The target is a type II toxin-antitoxin system VapC family toxin from Catalimonadaceae.

Target sequence: MKYLLDTNALLWAMENDGHLTEKAREAIINGDNDIYVSIASLWEIAIKLSINKLDLTKTIDEIIQEMEHQGMFILQISLNAIRNVRNMPFHHRDPFDRLIIAQAQADDLIVITKDEIFEEYQVKLHW

Starting binder sequence: QNYSSETIAEMILILKEAVLALAEVELAGEEDEDKIAEIMEKYEKKMAKLGMSKEEFEQIAKNHVKQAKEIGYEEYKAQYLAQKAARQ

In silico complex, binder last:
């Protein structure tokens, strides 16, 4: 299975946070699954850290190192994803989440997210 | 597992060594399950000294094999050598 983590799911996985469900954690650690993280999530994290809106025990470099350790793939932004954003209805207005949804549509990825609004965009969720 | 950044850096090097050793078996045309198991046991023991369980190593090693195939073994080896040189 190919999964795309939203930003919160990534952070909860990195911090071993109890908000991450057992079902989501099992999907992330299973080596038969391909785990993707959007470059947009890393950008969002960097911004929130720079303005003191995110409380983490790890730096951005430590998050990237852990992603390499776990063998996660960094998903770059494609032109198809950009086109999807333009055509998406405004059920969700967060620009980072909108791009993550658009990437999941473009690459046919199942999103690991707690946010049920993502279903309004006809992407499969795992939680 | 909440490993320190220094421990993670060492684990990444061990993982890349394991993947490169497995690649040599594949390139030799010998898909020998006993030789593959021997390699996995060797690197599992190295990881265990750093606190990684056998189960965790097996899952993470699968992911690193996929990464190596995605970028190609020549590029993967270049990354290993650069990271090894950076640590000494």
């Amino acid at each position: 299975m190919k999964y795309l983590l939203d930003t919160n799911a990534l952070l909860w996985a990195m911090e071993n946070d109890g908000h991450l469900t057992e079902k989501a954690r099992e999907a992330i650690i299973n080596g038969d699954n391909d785990i993707y993280v959007s470059i947009a999530s890393l950008w969002e994290i960097a911004i929130k850290l720079s303005i003191n809106k995110l409380d983490l025990t790890k730096t951005i470099d430590e998050i990237i190192q852990e992603m390499e350790h776990q063998g996660m793939f960094i998903l770059q932004i494609s032109l198809n994803a950009i086109r999807n954003v333009r055509n998406m209805p405004f059920h969700h207005r967060d620009p980072f989440d909108r791009l993550i949804i658009a990437q999941a549509q473009a690459d046919d990825l199942i999103v690991i997210t707690k946010d049920e609004i993502f279903e309004e965009y006809q992407v499969k969720l795992h939680w | 597992q909440n490993y320190s950044s220094e421990t993670i850096a060492e684990m990444i090097l061990i993982l890349k060594e394991a993947v490169l050793a497995l690649a040599e078996v594949e390139l030799a045309g010998e898909e020998d399950e006993d030789k593959i198991a021997e390699i996995m046991e060797k690197y599992e023991k190295k990881m265990a000294k750093l606190g990684m369980s056998k189960e965790e190593f097996e899952q993470i090693a699968k992911n690193h094999v996929k990464q190596a195939k995605e970028i190609g073994y020549e590029e993967y080896k270049a990354q290993y050598l650069a990271q090894k040189a950076a640590r000494q």

All structures and effects described here were computed, the effects from scores of the modelled interface, and none was tested by experiment.

## Candidate 1: I8P

The swap put proline at position 8, in the binder's helix 1, and the modelled interface deteriorated. In the parent sequence, I8 was a greasy contact against the target's Q65 and H69. The model could not place P8 with confidence, so its own contacts are unknown. The likely reason is that proline has no backbone N-H to give to a helix and tends to disrupt one, which would disturb the neighbours of residue 8 as well. The parent sequence stayed as it was.

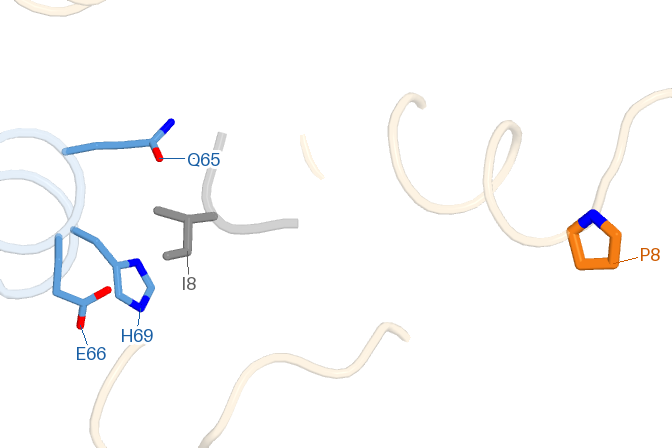
I8P laid onto the parent pose, with the old side chain in gray, the new one in orange and the target's Q65, E66 and H69 in blue. Dashes in these pictures mark polar contacts in a single prediction; only those that persist from model to model count as bonds in the text.

## Candidate 2: I8M and I12F

Two helix 1 residues changed together, and the pair was expected to hurt. I8 had packed against the target's Q65 and H69, and I12 against E68 and H69. Neither M8 nor F12 settled into a reliable modelled position. Both replacements are still hydrophobic, so loss of greasy character cannot be the explanation; a change of shape and size is more plausible, with methionine more flexible and phenylalanine bulkier than isoleucine. Which swap did the damage cannot be told from the pair. Neither was kept.

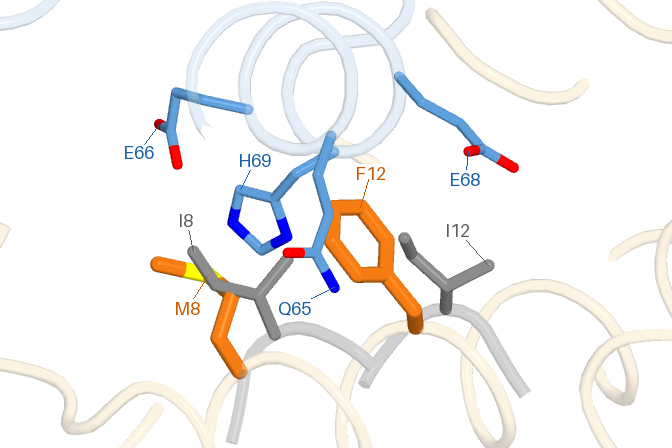
I8M and I12F beside the target's Q65, E66, E68 and H69.

## Candidate 3: M11L and L15F

This candidate also came out worse in the predictions. Both positions are in helix 1. In the parent sequence, M11 lay against the target's H69, while L15 only grazed the same residue. Leucine is shorter than methionine, and phenylalanine is larger than leucine, so the binder's surface near H69 was probably reshaped in two places at once. With no dependable placement for either new side chain, the effect cannot be divided between them. The parent sequence carried on unchanged.

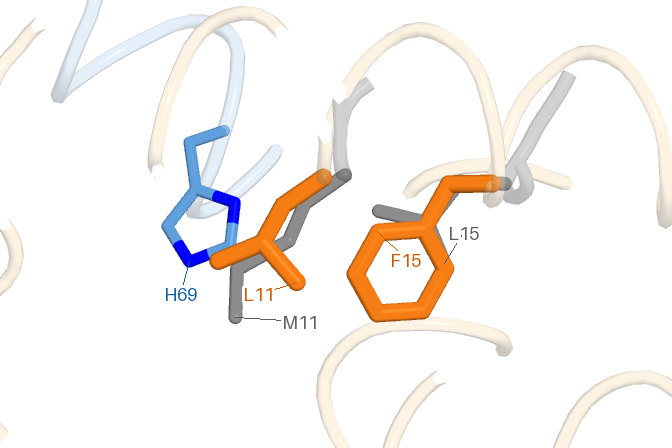
M11L and L15F near the target's H69.

## Candidate 4: I8F and Q83R

The modelled interface got worse with this pair. I8, in helix 1, had packed on the target's Q65 and H69; Q83, in helix 4, had hydrogen-bonded through its side chain to the target's E68. On charge alone, arginine looks like a reasonable partner for an acidic glutamate, yet the combination lost ground. The larger, aromatic F8 may have been the problem, but neither new residue was placed confidently and the contacts do not settle it. Both swaps were dropped.

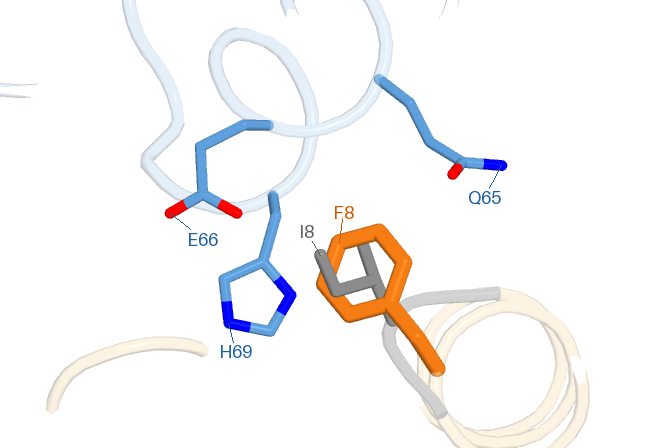
I8F near the target's Q65, E66 and H69.

## Candidate 5: I60M and Q83N

Here the swaps fell in helix 3 and helix 4, and together they were expected to hurt. I60 had packed against the target's H69, and Q83 had hydrogen-bonded to E68. Asparagine keeps the amide group of glutamine but is one carbon shorter, so it may have fallen short of E68. Methionine at 60 stays hydrophobic but has a more flexible, unbranched side chain. The model gave no trustworthy position for either, and the two effects remain tangled. The parent sequence was retained.

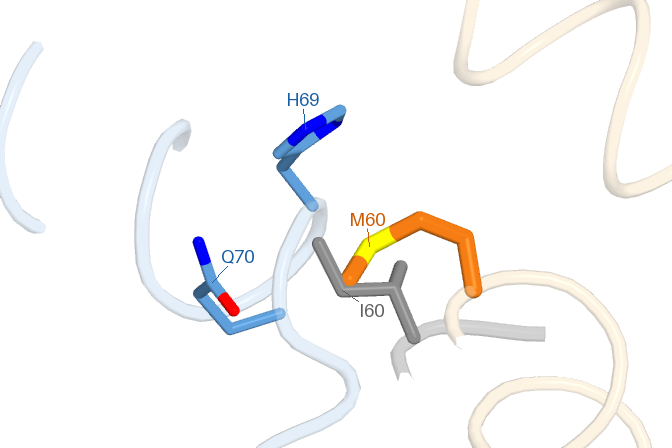
I60M beside the target's H69 and Q70.

## Candidate 6: S5L and Q83K

The predicted result was again worse. S5, near the start of helix 1, had made two hydrogen bonds to the target's Q65, one from its backbone and one from its side chain. Leucine cannot make the side-chain bond, which may have contributed. Q83K offered a positive charge to the acidic E68, but any benefit from that did not rescue the pair. The new contacts could not be modelled reliably, so blame cannot be assigned. Neither swap went forward.

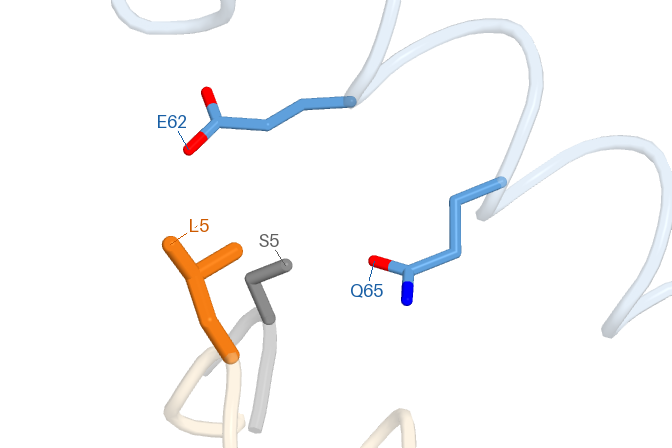
S5L laid onto the parent pose, with the target's E62 and Q65.

## Candidate 7: I8F and A9R

With these neighbouring helix 1 swaps, the modelled interface deteriorated. I8 had packed on the target's Q65 and H69, while A9 had come only marginally close to Q65. Both replacements are much larger than what they replaced, and crowding at this close-fitting edge is a fair guess at the cause. The model was not confident about where either F8 or R9 would sit, so the guess stays a guess. The parent sequence was left alone.

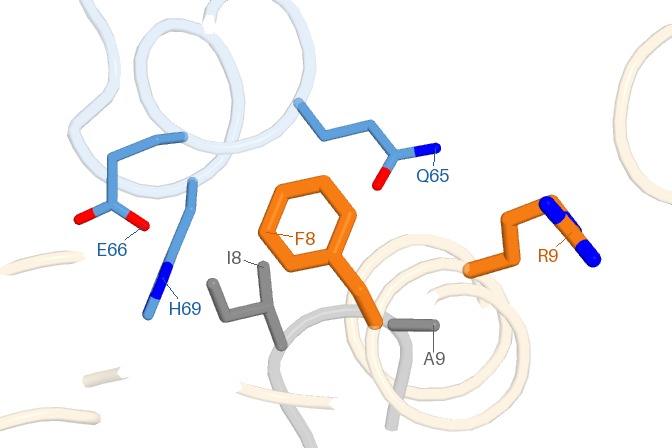
I8F and A9R near the target's Q65, E66 and H69.

## Candidate 8: N2S and I8L

This pair was also predicted to be worse. N2, in the loop before helix 1, had made only a fleeting contact with the target's K58. I8 was the more substantial contact, against Q65 and H69. Leucine has the same number of carbons as isoleucine but branches at a different point, so if I8L was responsible, shape would matter here as well as greasiness. The accompanying N2S prevents a firm conclusion, and neither new side chain had a confident placement. Both were set aside.

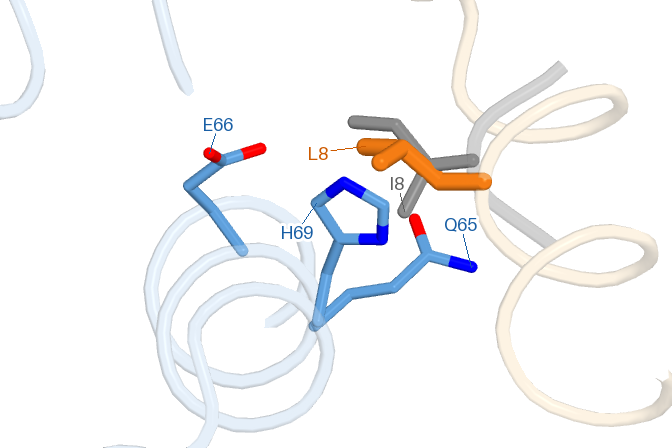
I8L beside the target's Q65, E66 and H69.

## Candidate 9: Y3W and S5K

The swaps were expected to hurt, and the parent sequence stood. Y3, in the loop leading into helix 1, had touched the target's H69 only lightly; S5 had hydrogen-bonded to Q65 through both backbone and side chain. Tryptophan is bulkier than tyrosine, and lysine is far longer than serine and charged. The small, neutral S5 may have suited its place beside Q65 better, but the new arrangement was not modelled confidently and the pair cannot be separated.

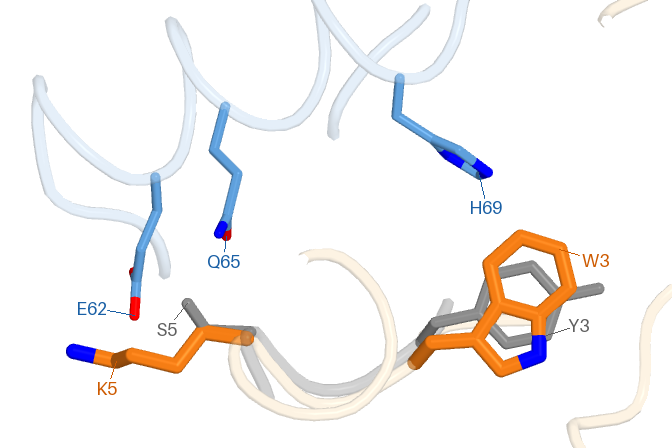
Y3W and S5K near the target's E62, Q65 and H69.

## Candidate 10: N63R

This single swap in the middle of helix 3 improved the modelled interface by a large margin. N63 had used its side chain to hydrogen-bond to the backbone of the target's Q70 and had packed on G71. R63 kept both contacts and added side-chain hydrogen bonds to the backbone of I28, N30 and N33, along with packing on G31. Arginine's length and its several N-H groups plausibly let it serve many backbone partners at once.

There were costs nearby: K66 lost its hydrogen bonds to the backbone of G31 and N33, and Q67 lost one to the backbone of M72. Y3, meanwhile, came to pack on H69. N63R became part of the parent sequence.

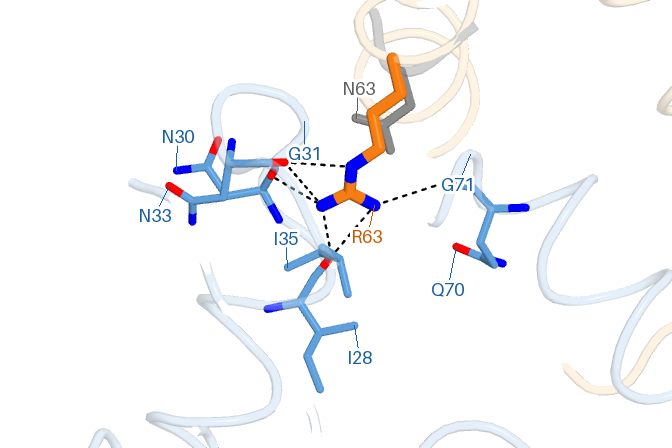
N63R among the target's I28, N30, G31, N33, I35, Q70 and G71.

## Candidate 11: E33K and H64Y

The modelled interface improved again, plainly though less dramatically. E33, in helix 2, had no steady contact with the target, and neither did K33. H64, in helix 3, had hydrogen-bonded through its side chain to the backbone of the target's E68 and H69. Y64 preserved those bonds and also packed on H69, an addition that fits tyrosine's larger aromatic ring. Q67 stopped packing on G71.

The visible gain lies at position 64, but E33K came along with it, and its share is unknown. Both swaps were carried forward.

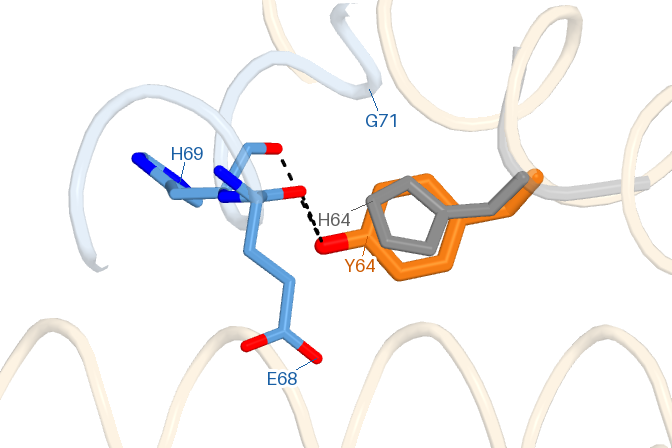
H64Y near the target's E68, H69 and G71.

## Candidate 12: M52L and E56P

This candidate was predicted to be better than its parent. M52, in the loop before helix 3, had packed on the target's H69, whereas L52 scarcely reached it. E56, near the beginning of helix 3, had made a marginal contact with Q70, and P56 made no steady one. Elsewhere, I60 gained packing on Q70 and Y3 lost its packing on H69.

The direct contacts therefore shrank while the prediction rose, and they do not explain the gain. One possibility is that proline, which is often tolerated in the first turn of a helix, stiffened this region. Both swaps joined the parent sequence without their effects being separated.

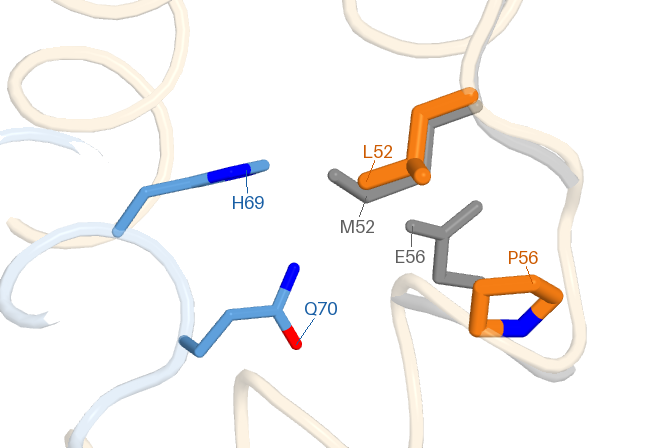
M52L and E56P near the target's H69 and Q70.

## Candidate 13: R63S

Replacing R63 with serine was expected to hurt badly. In the parent sequence, R63 hydrogen-bonded through its side chain to the backbone of the target's I28, N30, N33 and Q70, and packed on G31 and G71. Serine is polar but very short, so it probably could not span that set of partners. S63 had no confident modelled position, but because this was the only change, the large loss can be assigned to position 63. R63 stayed.

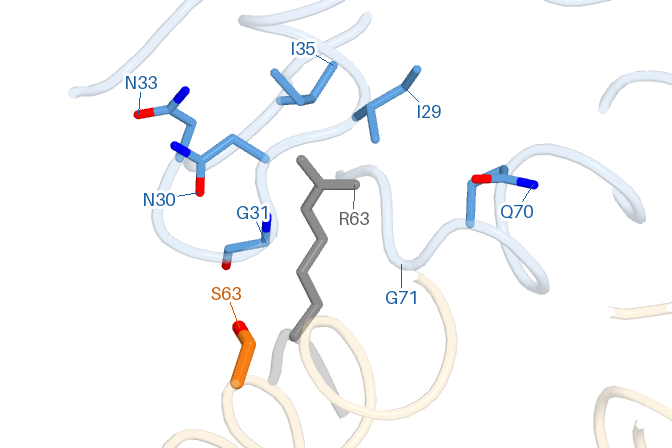
R63S laid onto the parent pose, with the target's I29, N30, G31, N33, I35, Q70 and G71.

## Candidate 14: I60S and R63H

The modelled interface deteriorated severely. I60 had packed on the target's H69 and Q70, and R63 had held its network of hydrogen bonds to the target's backbone. Serine gives up nearly all of isoleucine's hydrophobic surface, while histidine is shorter than arginine and has fewer N-H groups. Either loss could matter, and the pair does not show how much each contributed. Neither new residue was placed reliably, and the parent sequence was kept.

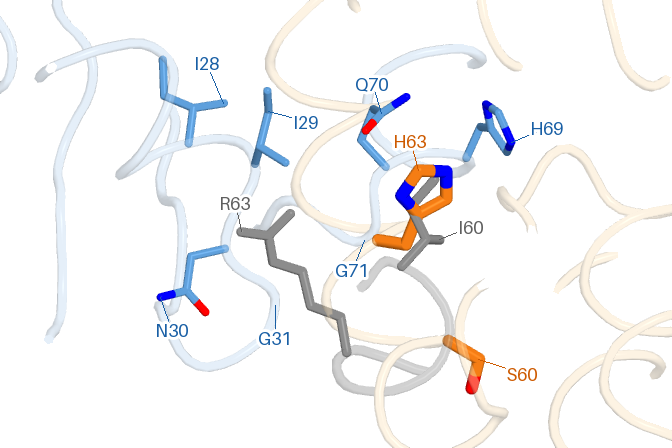
I60S and R63H laid onto the parent pose, with the target's I28, I29, N30, G31, H69, Q70 and G71.

## Candidate 15: Q59L and R63Q

Another large predicted loss followed from this helix 3 pair. Q59 had packed on the target's I29 and hydrogen-bonded through its side chain to the backbone of G31; leucine could still pack but could not make that bond. At position 63, glutamine remained polar but was shorter than arginine and uncharged, so it was probably a poor stand-in for R63's many bonds. With both changed and neither confidently placed, the shares are unknown. The swaps were not adopted.

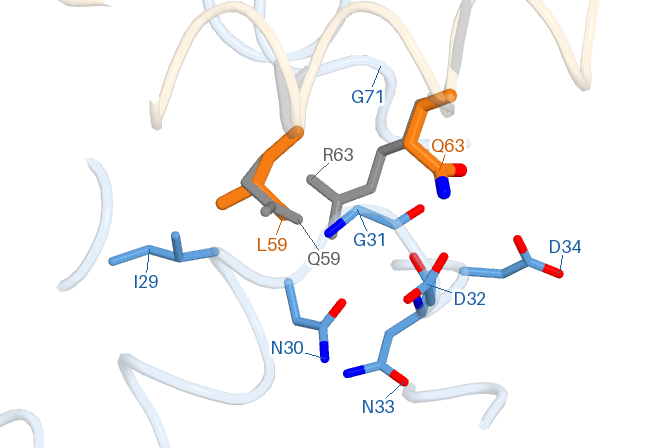
Q59L and R63Q laid onto the parent pose, with the target's I29, N30, G31, D32, N33, D34 and G71.

## Candidate 16: S5V and E70D

These swaps left the prediction essentially unchanged, and the parent sequence was kept. V5 lost the side-chain hydrogen bond to the target's Q65 but retained the backbone one, and it packed on E62. E70, in helix 3, had only brushed F73, and the shorter D70 made no steady contact. The new packing by V5 may have offset its lost hydrogen bond, though opposing effects from the two positions cannot be excluded.

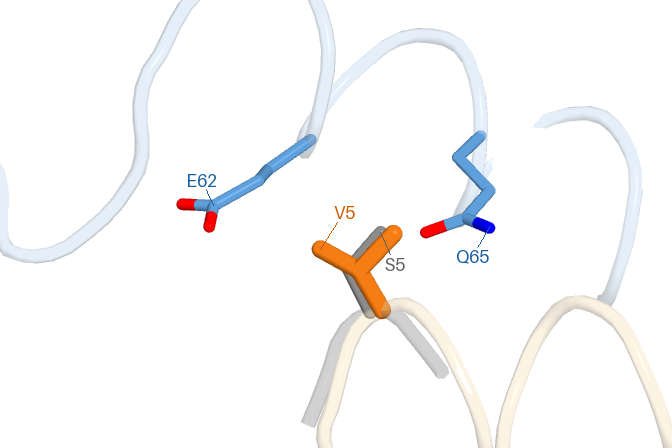
S5V near the target's E62 and Q65.

## The best design

The best design overall was the candidate that added M52L and E56P to N63R, E33K and H64Y. Its interface was modelled with confidence and predicted to be far better than that of the starting binder.

Best design sequence: QNYSSETIAEMILILKEAVLALAEVELAGEEDKDKIAEIMEKYEKKMAKLGLSKEPFEQIAKRYVKQAKEIGYEEYKAQYLAQKAARQ

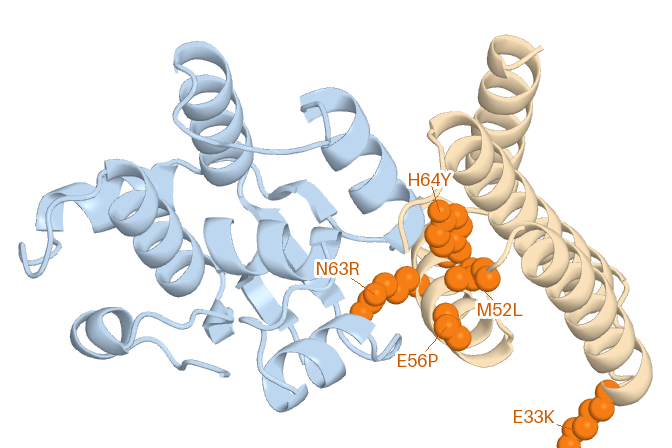
The whole final complex, with the target in pale blue, the binder in pale orange and the side chains that differ from the start as orange spheres.

## What this target wants from a binder

The predictions favor a long, positively charged, hydrogen-bonding side chain at position 63, facing the exposed backbone of the target's I28, N30, N33 and Q70. Arginine far outdid asparagine there, and serine alone was far worse. Histidine and glutamine also fared badly, though each arrived with another swap. Lysine was not tried.

Around it, helix 3 appears to want Q59 for the backbone of G31, a hydrophobic I60 against H69 and Q70, and an aromatic Y64 over H69. The evidence at all three comes from paired swaps. K62 and K66 form modelled salt bridges with the target's D32 and D34, so positive charge makes sense there, although neither lysine was tested.

Helix 1 supplies the greasy side, with I8, M11 and I12 near Q65, E68 and H69. At position 8, proline was worse by itself, and methionine, phenylalanine and leucine were worse in company, so isoleucine is the safest choice. K16 pairs with the acidic E68 in the model but was never changed. Position 5 looks more forgiving: valine, which kept the backbone bond to Q65, was about neutral alongside E70D, while leucine and lysine appeared only in worse pairs.

At position 83, the predictions favor keeping glutamine to hydrogen-bond with E68; arginine, lysine and asparagine all came in losing pairs, so the case is suggestive only. Things to avoid are proline within helix 1, short side chains at 63, and trading away fitted hydrophobic residues merely for bulk. Proline at 56, near the start of helix 3, was acceptable in a pair that improved the prediction, so where a proline falls in a helix matters.